Designing a minibinder for a Nibribacter ruber acetyltransferase

The target was the antibiotic acetyltransferase from Nibribacter ruber.

Target sequence: MAGEDPDIFSKGDIVIGNDVWIGAHSIVLSGVTIGNGAIIGANSVVTKDLPPYSIAVGTPAKVIKYRFEPEIIEKLQQIQWWNWDKDKFNKNRQLFQGKLTTDKLDTLV

Starting binder sequence: DADEVEVEFFYDDGSYLRVLVALGESETVEVPGATVRIRADEDGNLRIRLDEPLSLRFPELKRARRRR

Folding the sequences together gives this model.
Amino acid sequence: MAGEDPDIFSKGDIVIGNDVWIGAHSIVLSGVTIGNGAIIGANSVVTKDLPPYSIAVGTPAKVIKYRFEPEIIEKLQQIQWWNWDKDKFNKNRQLFQGKLTTDKLDTLV
Amino acid sequence: DADEVEVEFFYDDGSYLRVLVALGESETVEVPGATVRIRADEDGNLRIRLDEPLSLRFPELKRARRRR
Repeated sequence: MAGEDPDIFSKGDIVIGNDVWIGAHSIVLSGVTIGNGAIIGANSVVTKDLPPYSIAVGTPAKVIKYRFEPEIIEKLQQIQWWNWDKDKFNKNRQLFQGKLTTDKLDTLV
Repeated sequence: DADEVEVEFFYDDGSYLRVLVALGESETVEVPGATVRIRADEDGNLRIRLDEPLSLRFPELKRARRRR
């Protein structure tokens, strides 16, 4: 074994973004970043970074779909609603009621 | 009042743990086969340092949002 390849031993931190859901018994390799809003199905093996708002399953885990349309994902990443304080969250509760749309995202207060 | 990251763990025995981790701080959490430290970084991400082992098996994890 070539001991000079750090990718074989430990690849650093596992980084978990906001609004992430990891199903039970899933395995995540060292060095993997799980993007904001990603969902990992149960009993999956995550060997590579997962994009924001992706849904991934399997061994190895593969992205099978995204939670939202690309335009909505881009806007969610910009507004970073998970960083809102309580007052801002309450003023914009409609964002989380019903279907998430660009109109709602464009009218935040 | 402090900037905190909220994460929820759901274990096989039906138990539930809600953890609040202040930015720059760590909490210790049980996972299958290990006890790990989870750290909230300045960007509000959770970081789990894995010098060894090469991988980590998770209980069901639901990460909510940063609280301020």

All structures and binding effects described here are computed predictions, not experimental measurements.

1. With L61I and R63F, both in the binder's seventh strand, the variant was predicted to bind more tightly and became the working design. Ile61 kept leucine's contacts with target Ile22. Phe63 gave up arginine's side-chain hydrogen bonds but lay against target Ile16, Gly17 and Asn18. That patch may suit an aromatic ring, though neither substitution was tested alone.

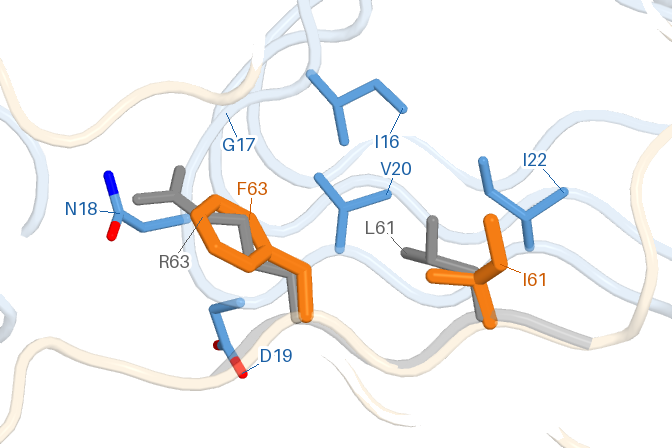
R63F and L61I near target Ile16 to Val20 and Ile22, with old side chains in gray, new ones in orange and target residues in blue. In every panel, a dashed line is a polar contact in that particular model; the text counts only contacts that most of the models share.

2. R57W in strand 6 and R65L in strand 7 gave a variant predicted to bind much more weakly, and it was dropped. Arg57 had rested against target His25 and Ile27, whereas tryptophan reached only His25. Leu65 still touched target Trp82, but binder Phe63 lost target Gly17 and Asn18, suggesting a disturbance beyond the substituted positions.

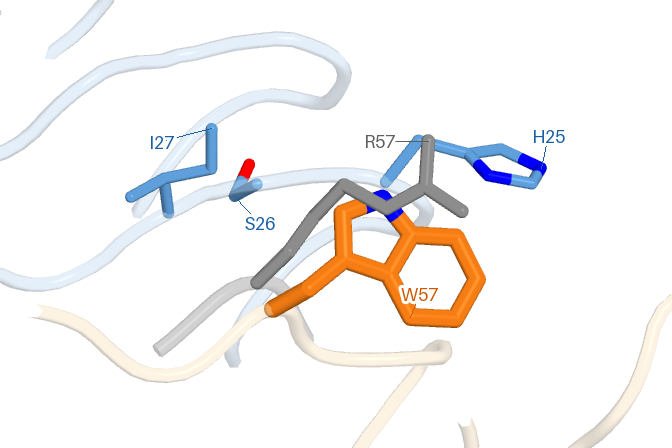
R57W beside target His25, Ser26 and Ile27.

3. A64E, in strand 7, left predicted binding about the same and was not kept. Alanine had only grazed target Asn18. Glutamate brought a negative charge close to target Asp19, and binder Gly44 lost a hydrogen bond to Asn18, with little apparent cost.

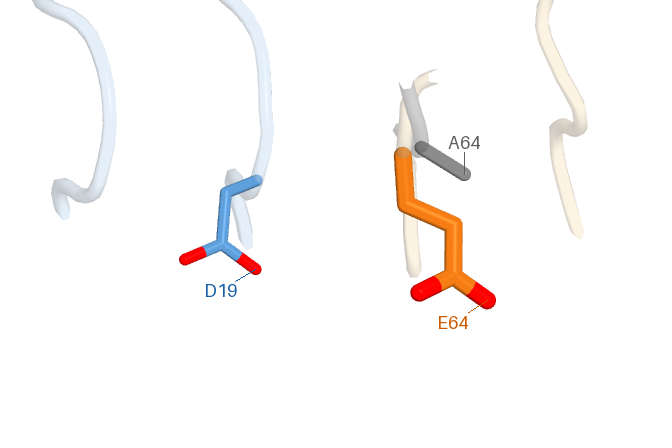
A64E near target Asp19.

4. The variant carrying D12V in a loop and L46P in strand 5 was predicted to bind far more weakly and was discarded. It could not be placed reliably on the target. Asp12 had hydrogen-bonded to target His25, and Leu46 had paired its backbone with target Ile16. Valine has no polar side chain and proline no backbone NH, so either could have been responsible.

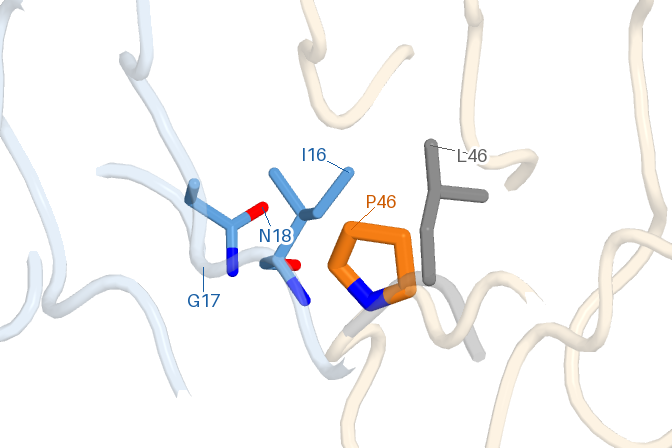
L46P laid onto the earlier design's pose, near target Ile16, Gly17 and Asn18.

5. On its own, S55T in strand 6 was predicted to make binding much weaker, so serine stayed. Threonine kept the contact with target Leu29 and added Ile27, while binder Phe58 lost target Ile14 and binder Phe63 gained target Val20. One possible reading is that the branched side chain crowded this spot and shifted the strand.

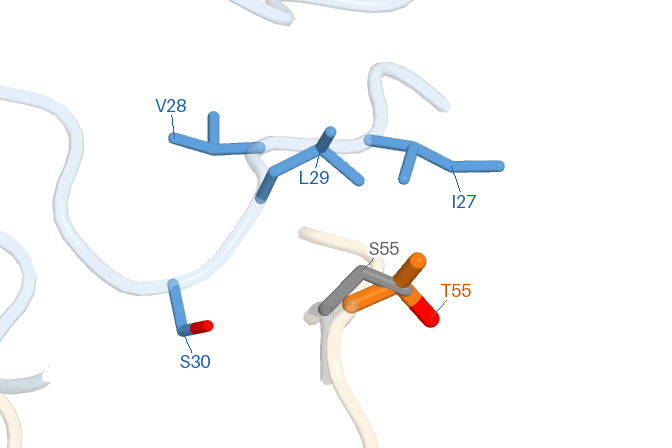
S55T beside target Ile27, Val28, Leu29 and Ser30.

6. Combining N45S in strand 5 with E60V in strand 7 produced a variant expected to bind far more weakly, which was set aside. Its placement was too uncertain to read new contacts. Asn45 had touched target Val15, while Glu60 had lain against target Trp21 and Ala24 and hydrogen-bonded to Trp21. Valine's side chain cannot make that bond, a plausible part of the loss.

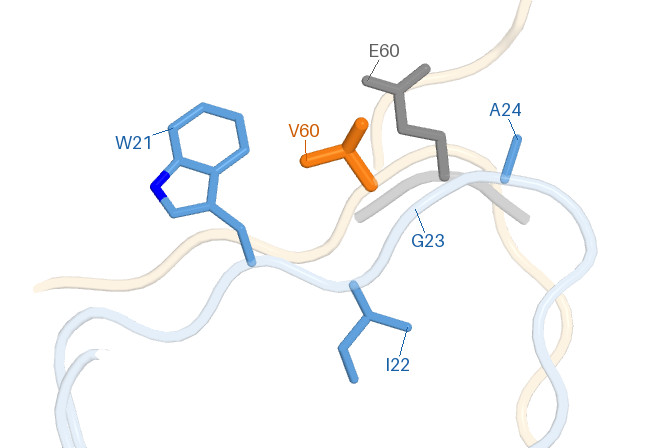
E60V near target Trp21, Ile22, Gly23 and Ala24.

7. I61M, in strand 7, was predicted to bind more tightly and joined the working design. Methionine preserved the packing and backbone pairing with target Ile22 and also reached target Ile16. Its longer, flexible side chain probably fitted this hydrophobic patch better than isoleucine did.

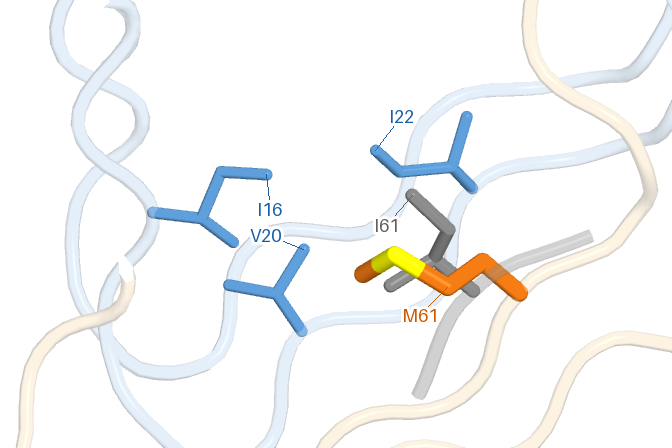
I61M among target Ile16, Val20 and Ile22.

8. Much weaker binding was predicted for D51M in a loop together with K62R in strand 7, and neither was retained. Asp51 had only brushed target Ser10, and methionine found no consistent partner. Arg62 leaned on target Trp21 just as lysine had. These contacts did not explain so large a drop.

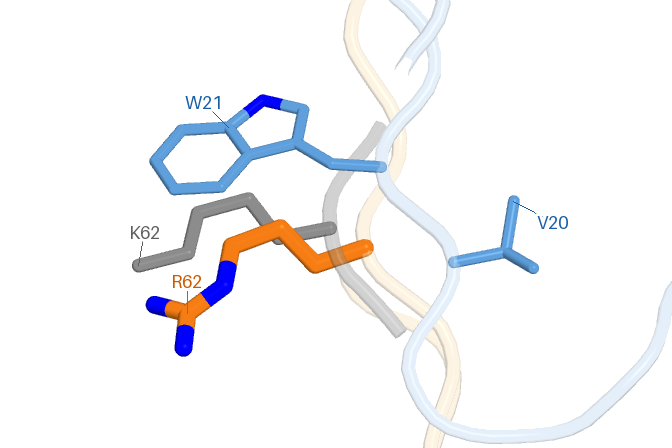
K62R beside target Val20 and Trp21.

9. The loop substitutions D12E and D43E were predicted to bind about as tightly as the working design, which stayed as it was. Glu12 kept the hydrogen bond to target His25 and also rested against it, while position 43 remained on the fringe near target Asn83. Either acid seemed able to serve His25.

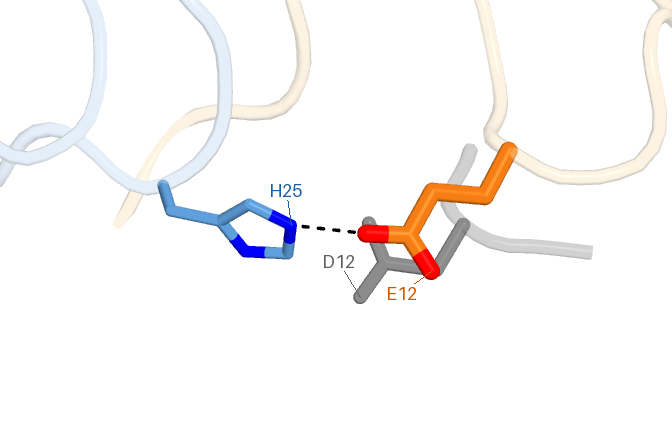
D12E beside target His25.

10. L56F, in strand 6, made little difference to predicted binding and was not adopted. Leucine and phenylalanine both paired with target Val28 through the backbone, an interaction that a larger side chain could leave intact.

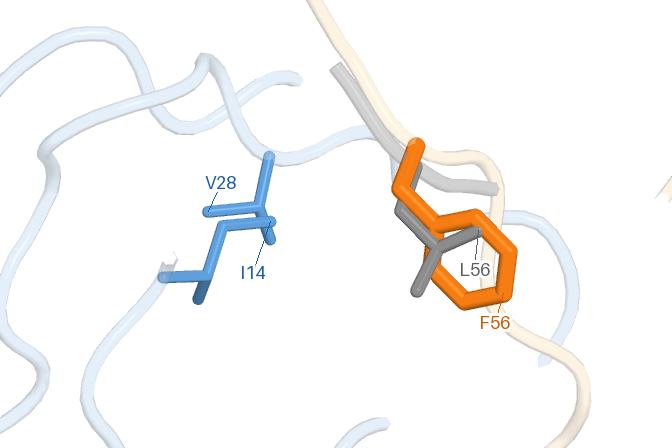
L56F near target Ile14 and Val28.

11. With L46Q in strand 5 and R57V in strand 6, the variant was predicted to bind much more weakly and was dropped. Gln46 kept its backbone pairing with target Ile16. Val57 still touched target His25 and Ile27 but lacked arginine's hydrogen bond to the His25 backbone. Binder Met61 also lost target Ile16, and binder Leu50 and Leu54 lost hydrogen bonds to target Ser10 and Ser30, respectively, suggesting a wider loosening.

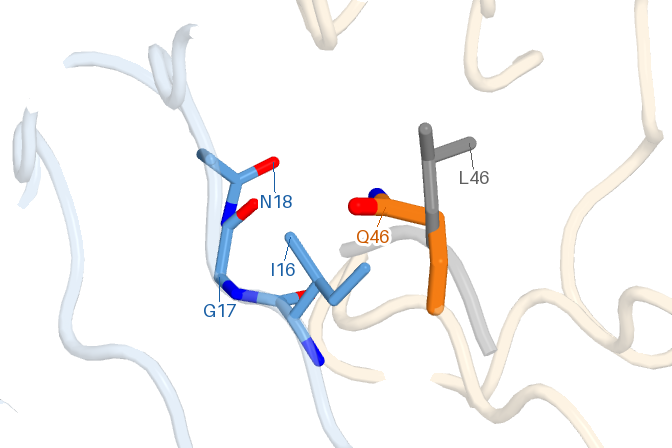
L46Q near target Ile16, Gly17 and Asn18.

12. L46F in strand 5 and F63E in strand 7 together were predicted to bind far more weakly and went no further. No dependable binding arrangement emerged. Leu46 and Phe63 had both contacted target Ile16. A bulkier residue at 46 may not have fitted, or a negative charge at 63 may have been unwelcome near target Asp19.

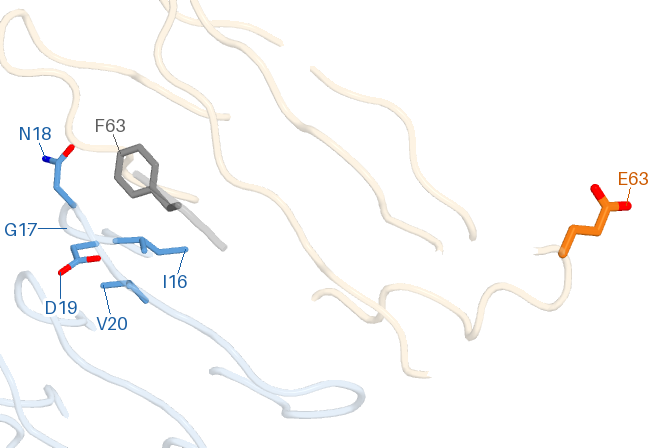
F63E laid onto the earlier design's pose, near target Ile16 through Val20.

13. Predicted binding was essentially unchanged by R49K in strand 5, so arginine remained. It had formed a salt bridge with target Asp13, which lysine scarcely reached. That particular bridge therefore appeared dispensable.

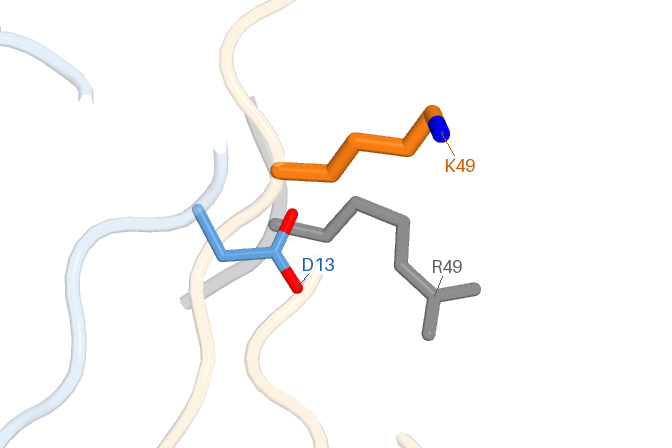
R49K beside target Asp13.

14. Pairing L54P in a loop with F63R in strand 7 gave a variant predicted to bind much more weakly, and it was discarded. Pro54 kept the hydrogen bonds to target Ser30 but lost target Phe9. Arg63 hydrogen-bonded to target Asn18 and touched Val20, but left Ile16 and Gly17. Binder Arg47 and Arg49 also lost their salt bridges to target Asp13. The result fitted an aromatic preference at 63, though proline could equally have strained the loop.

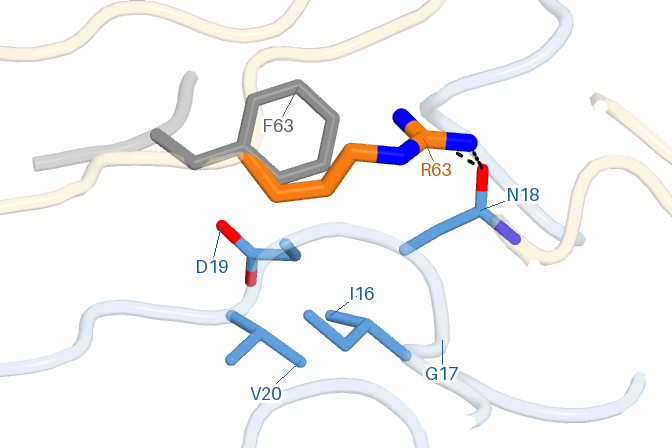
F63R near target Ile16, Gly17, Asn18, Asp19 and Val20.

15. L54D in the loop and S55A in strand 6 were predicted to bind more tightly, and both entered the working design. Asp54 gave up target Phe9 while holding the hydrogen bonds to target Ser30. Ala55 stayed against target Leu29, and binder Leu56 gained contact with target Ile14. Given the threonine result, a small residue at 55 may have let the strand sit closer, but the two effects could not be separated.

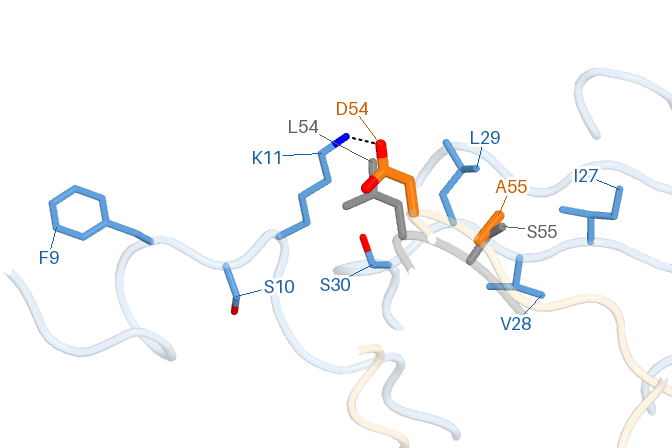
L54D and S55A near target Phe9 to Lys11 and Ile27 to Ser30.

16. The variant with L50W in strand 5 and L56M in strand 6 was predicted to bind more weakly and was not kept. Trp50 touched target Ile14 and Ser30 as leucine had, but Met56 lost Ile14. Binder Ile48 gained target Ile16, while binder Asn45 lost target Val15 and binder Arg47 lost its salt bridge to target Asp13. The bulky tryptophan may have nudged strand 5 out of position.

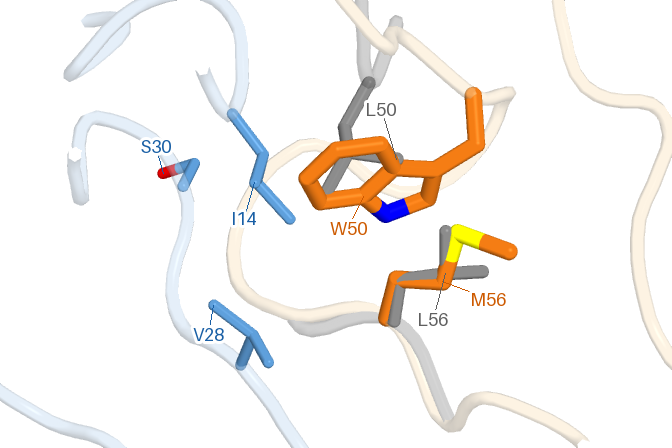
L56M and L50W around target Ile14, Val28 and Ser30.

17. For R49Y in strand 5 with F63W in strand 7, the prediction was tighter binding, and this variant became the working design. Tyr49 traded the salt bridge with target Asp13 for contact with target Gly12. Trp63 left target Ile16 and Gly17, kept Asn18, and spread across Asp19, Val20, Trp81 and Trp82. Binder Arg66 gained a hydrogen bond to target Asn83, while binder Arg65 lost those to target Asn18 and Trp82. Reaching the target's tryptophans was a plausible benefit, although Tyr49 may also have contributed.

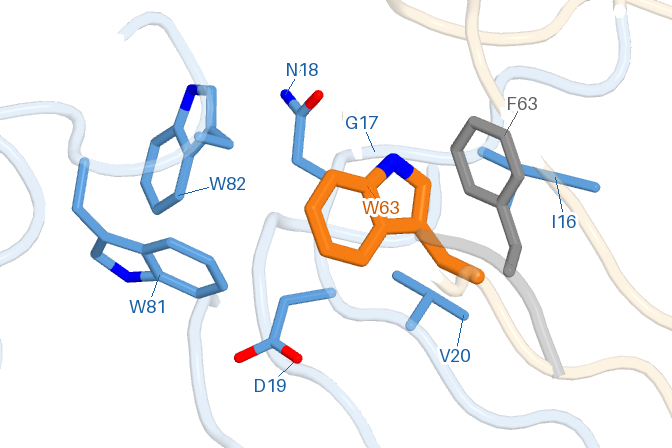
F63W near target Ile16 to Val20, Trp81 and Trp82.

18. D12V in the loop and W63F in strand 7 were predicted to bind far more weakly, and both were dropped. Val12 lost the hydrogen bond to target His25. Phe63 returned to target Ile16 and Gly17, giving up Trp81 and Trp82, and binder Arg66 lost its bond to target Asn83. Since phenylalanine had served in earlier working designs and D12V had accompanied another steep decline, the missing His25 bond was a reasonable suspect.

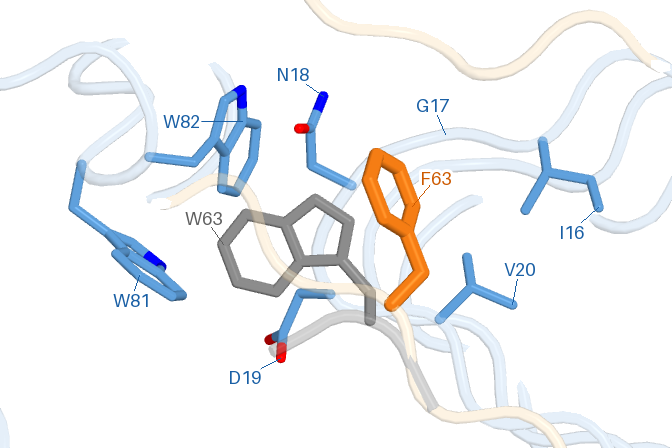
W63F near target Ile16 to Val20, Trp81 and Trp82.

19. The loop substitutions D54E and R68Q yielded a variant predicted to bind much more weakly, leaving the working design unchanged. Glu54 made the same hydrogen bonds to target Ser30 as aspartate. Gln68 kept a hydrogen bond to the backbone of target Asn83 but no longer lay against Asn83 or Asp85. Losing a positive charge near Asp85 may have mattered, though the contacts hardly accounted for the size of the decline.

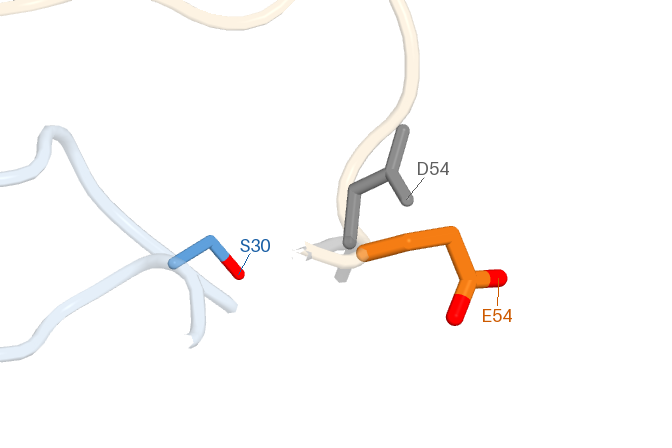
D54E beside target Ser30.

The best design was variant 17, which carried R49Y, L54D, S55A, L61M and R63W relative to the start. It was predicted to bind much more tightly than the starting binder, with a confidently modelled interface.

Final binder sequence: DADEVEVEFFYDDGSYLRVLVALGESETVEVPGATVRIRADEDGNLRIYLDEPDALRFPEMKWARRRR

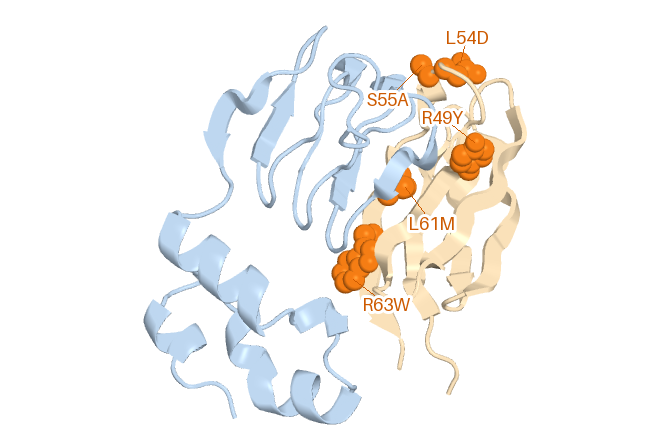
The final complex, with the target in pale blue, the binder in pale orange and side chains that differ from the start as orange spheres.

The predictions favored a binder whose strands 5, 6 and 7 paired with the target's backbone and covered its hydrophobic residues. Binder Leu50, Leu56, Phe58 and Met61 together covered target Ile14, Ile16, Ile22 and Val28. The clearest single gain came from flexible, nonpolar methionine at 61. Paired substitutions pointed to a large aromatic at 63, with tryptophan reaching target Trp81 and Trp82, and to a small residue at 55 against target Leu29. Position 49 did not need a salt bridge and accommodated tyrosine.

Around that core, the predictions favored keeping an acid at binder position 12 and Arg57 for target His25, Glu60 for target Trp21, Asp54 beside target Ser30, and Arg68 near target Asp85. The clearest thing to avoid was threonine at 55. Replacing Leu46 or Arg57, or introducing valine at 12 or 60, a charge at 63 or tryptophan at 50, also accompanied weaker predicted binding, although each was tested only alongside another substitution.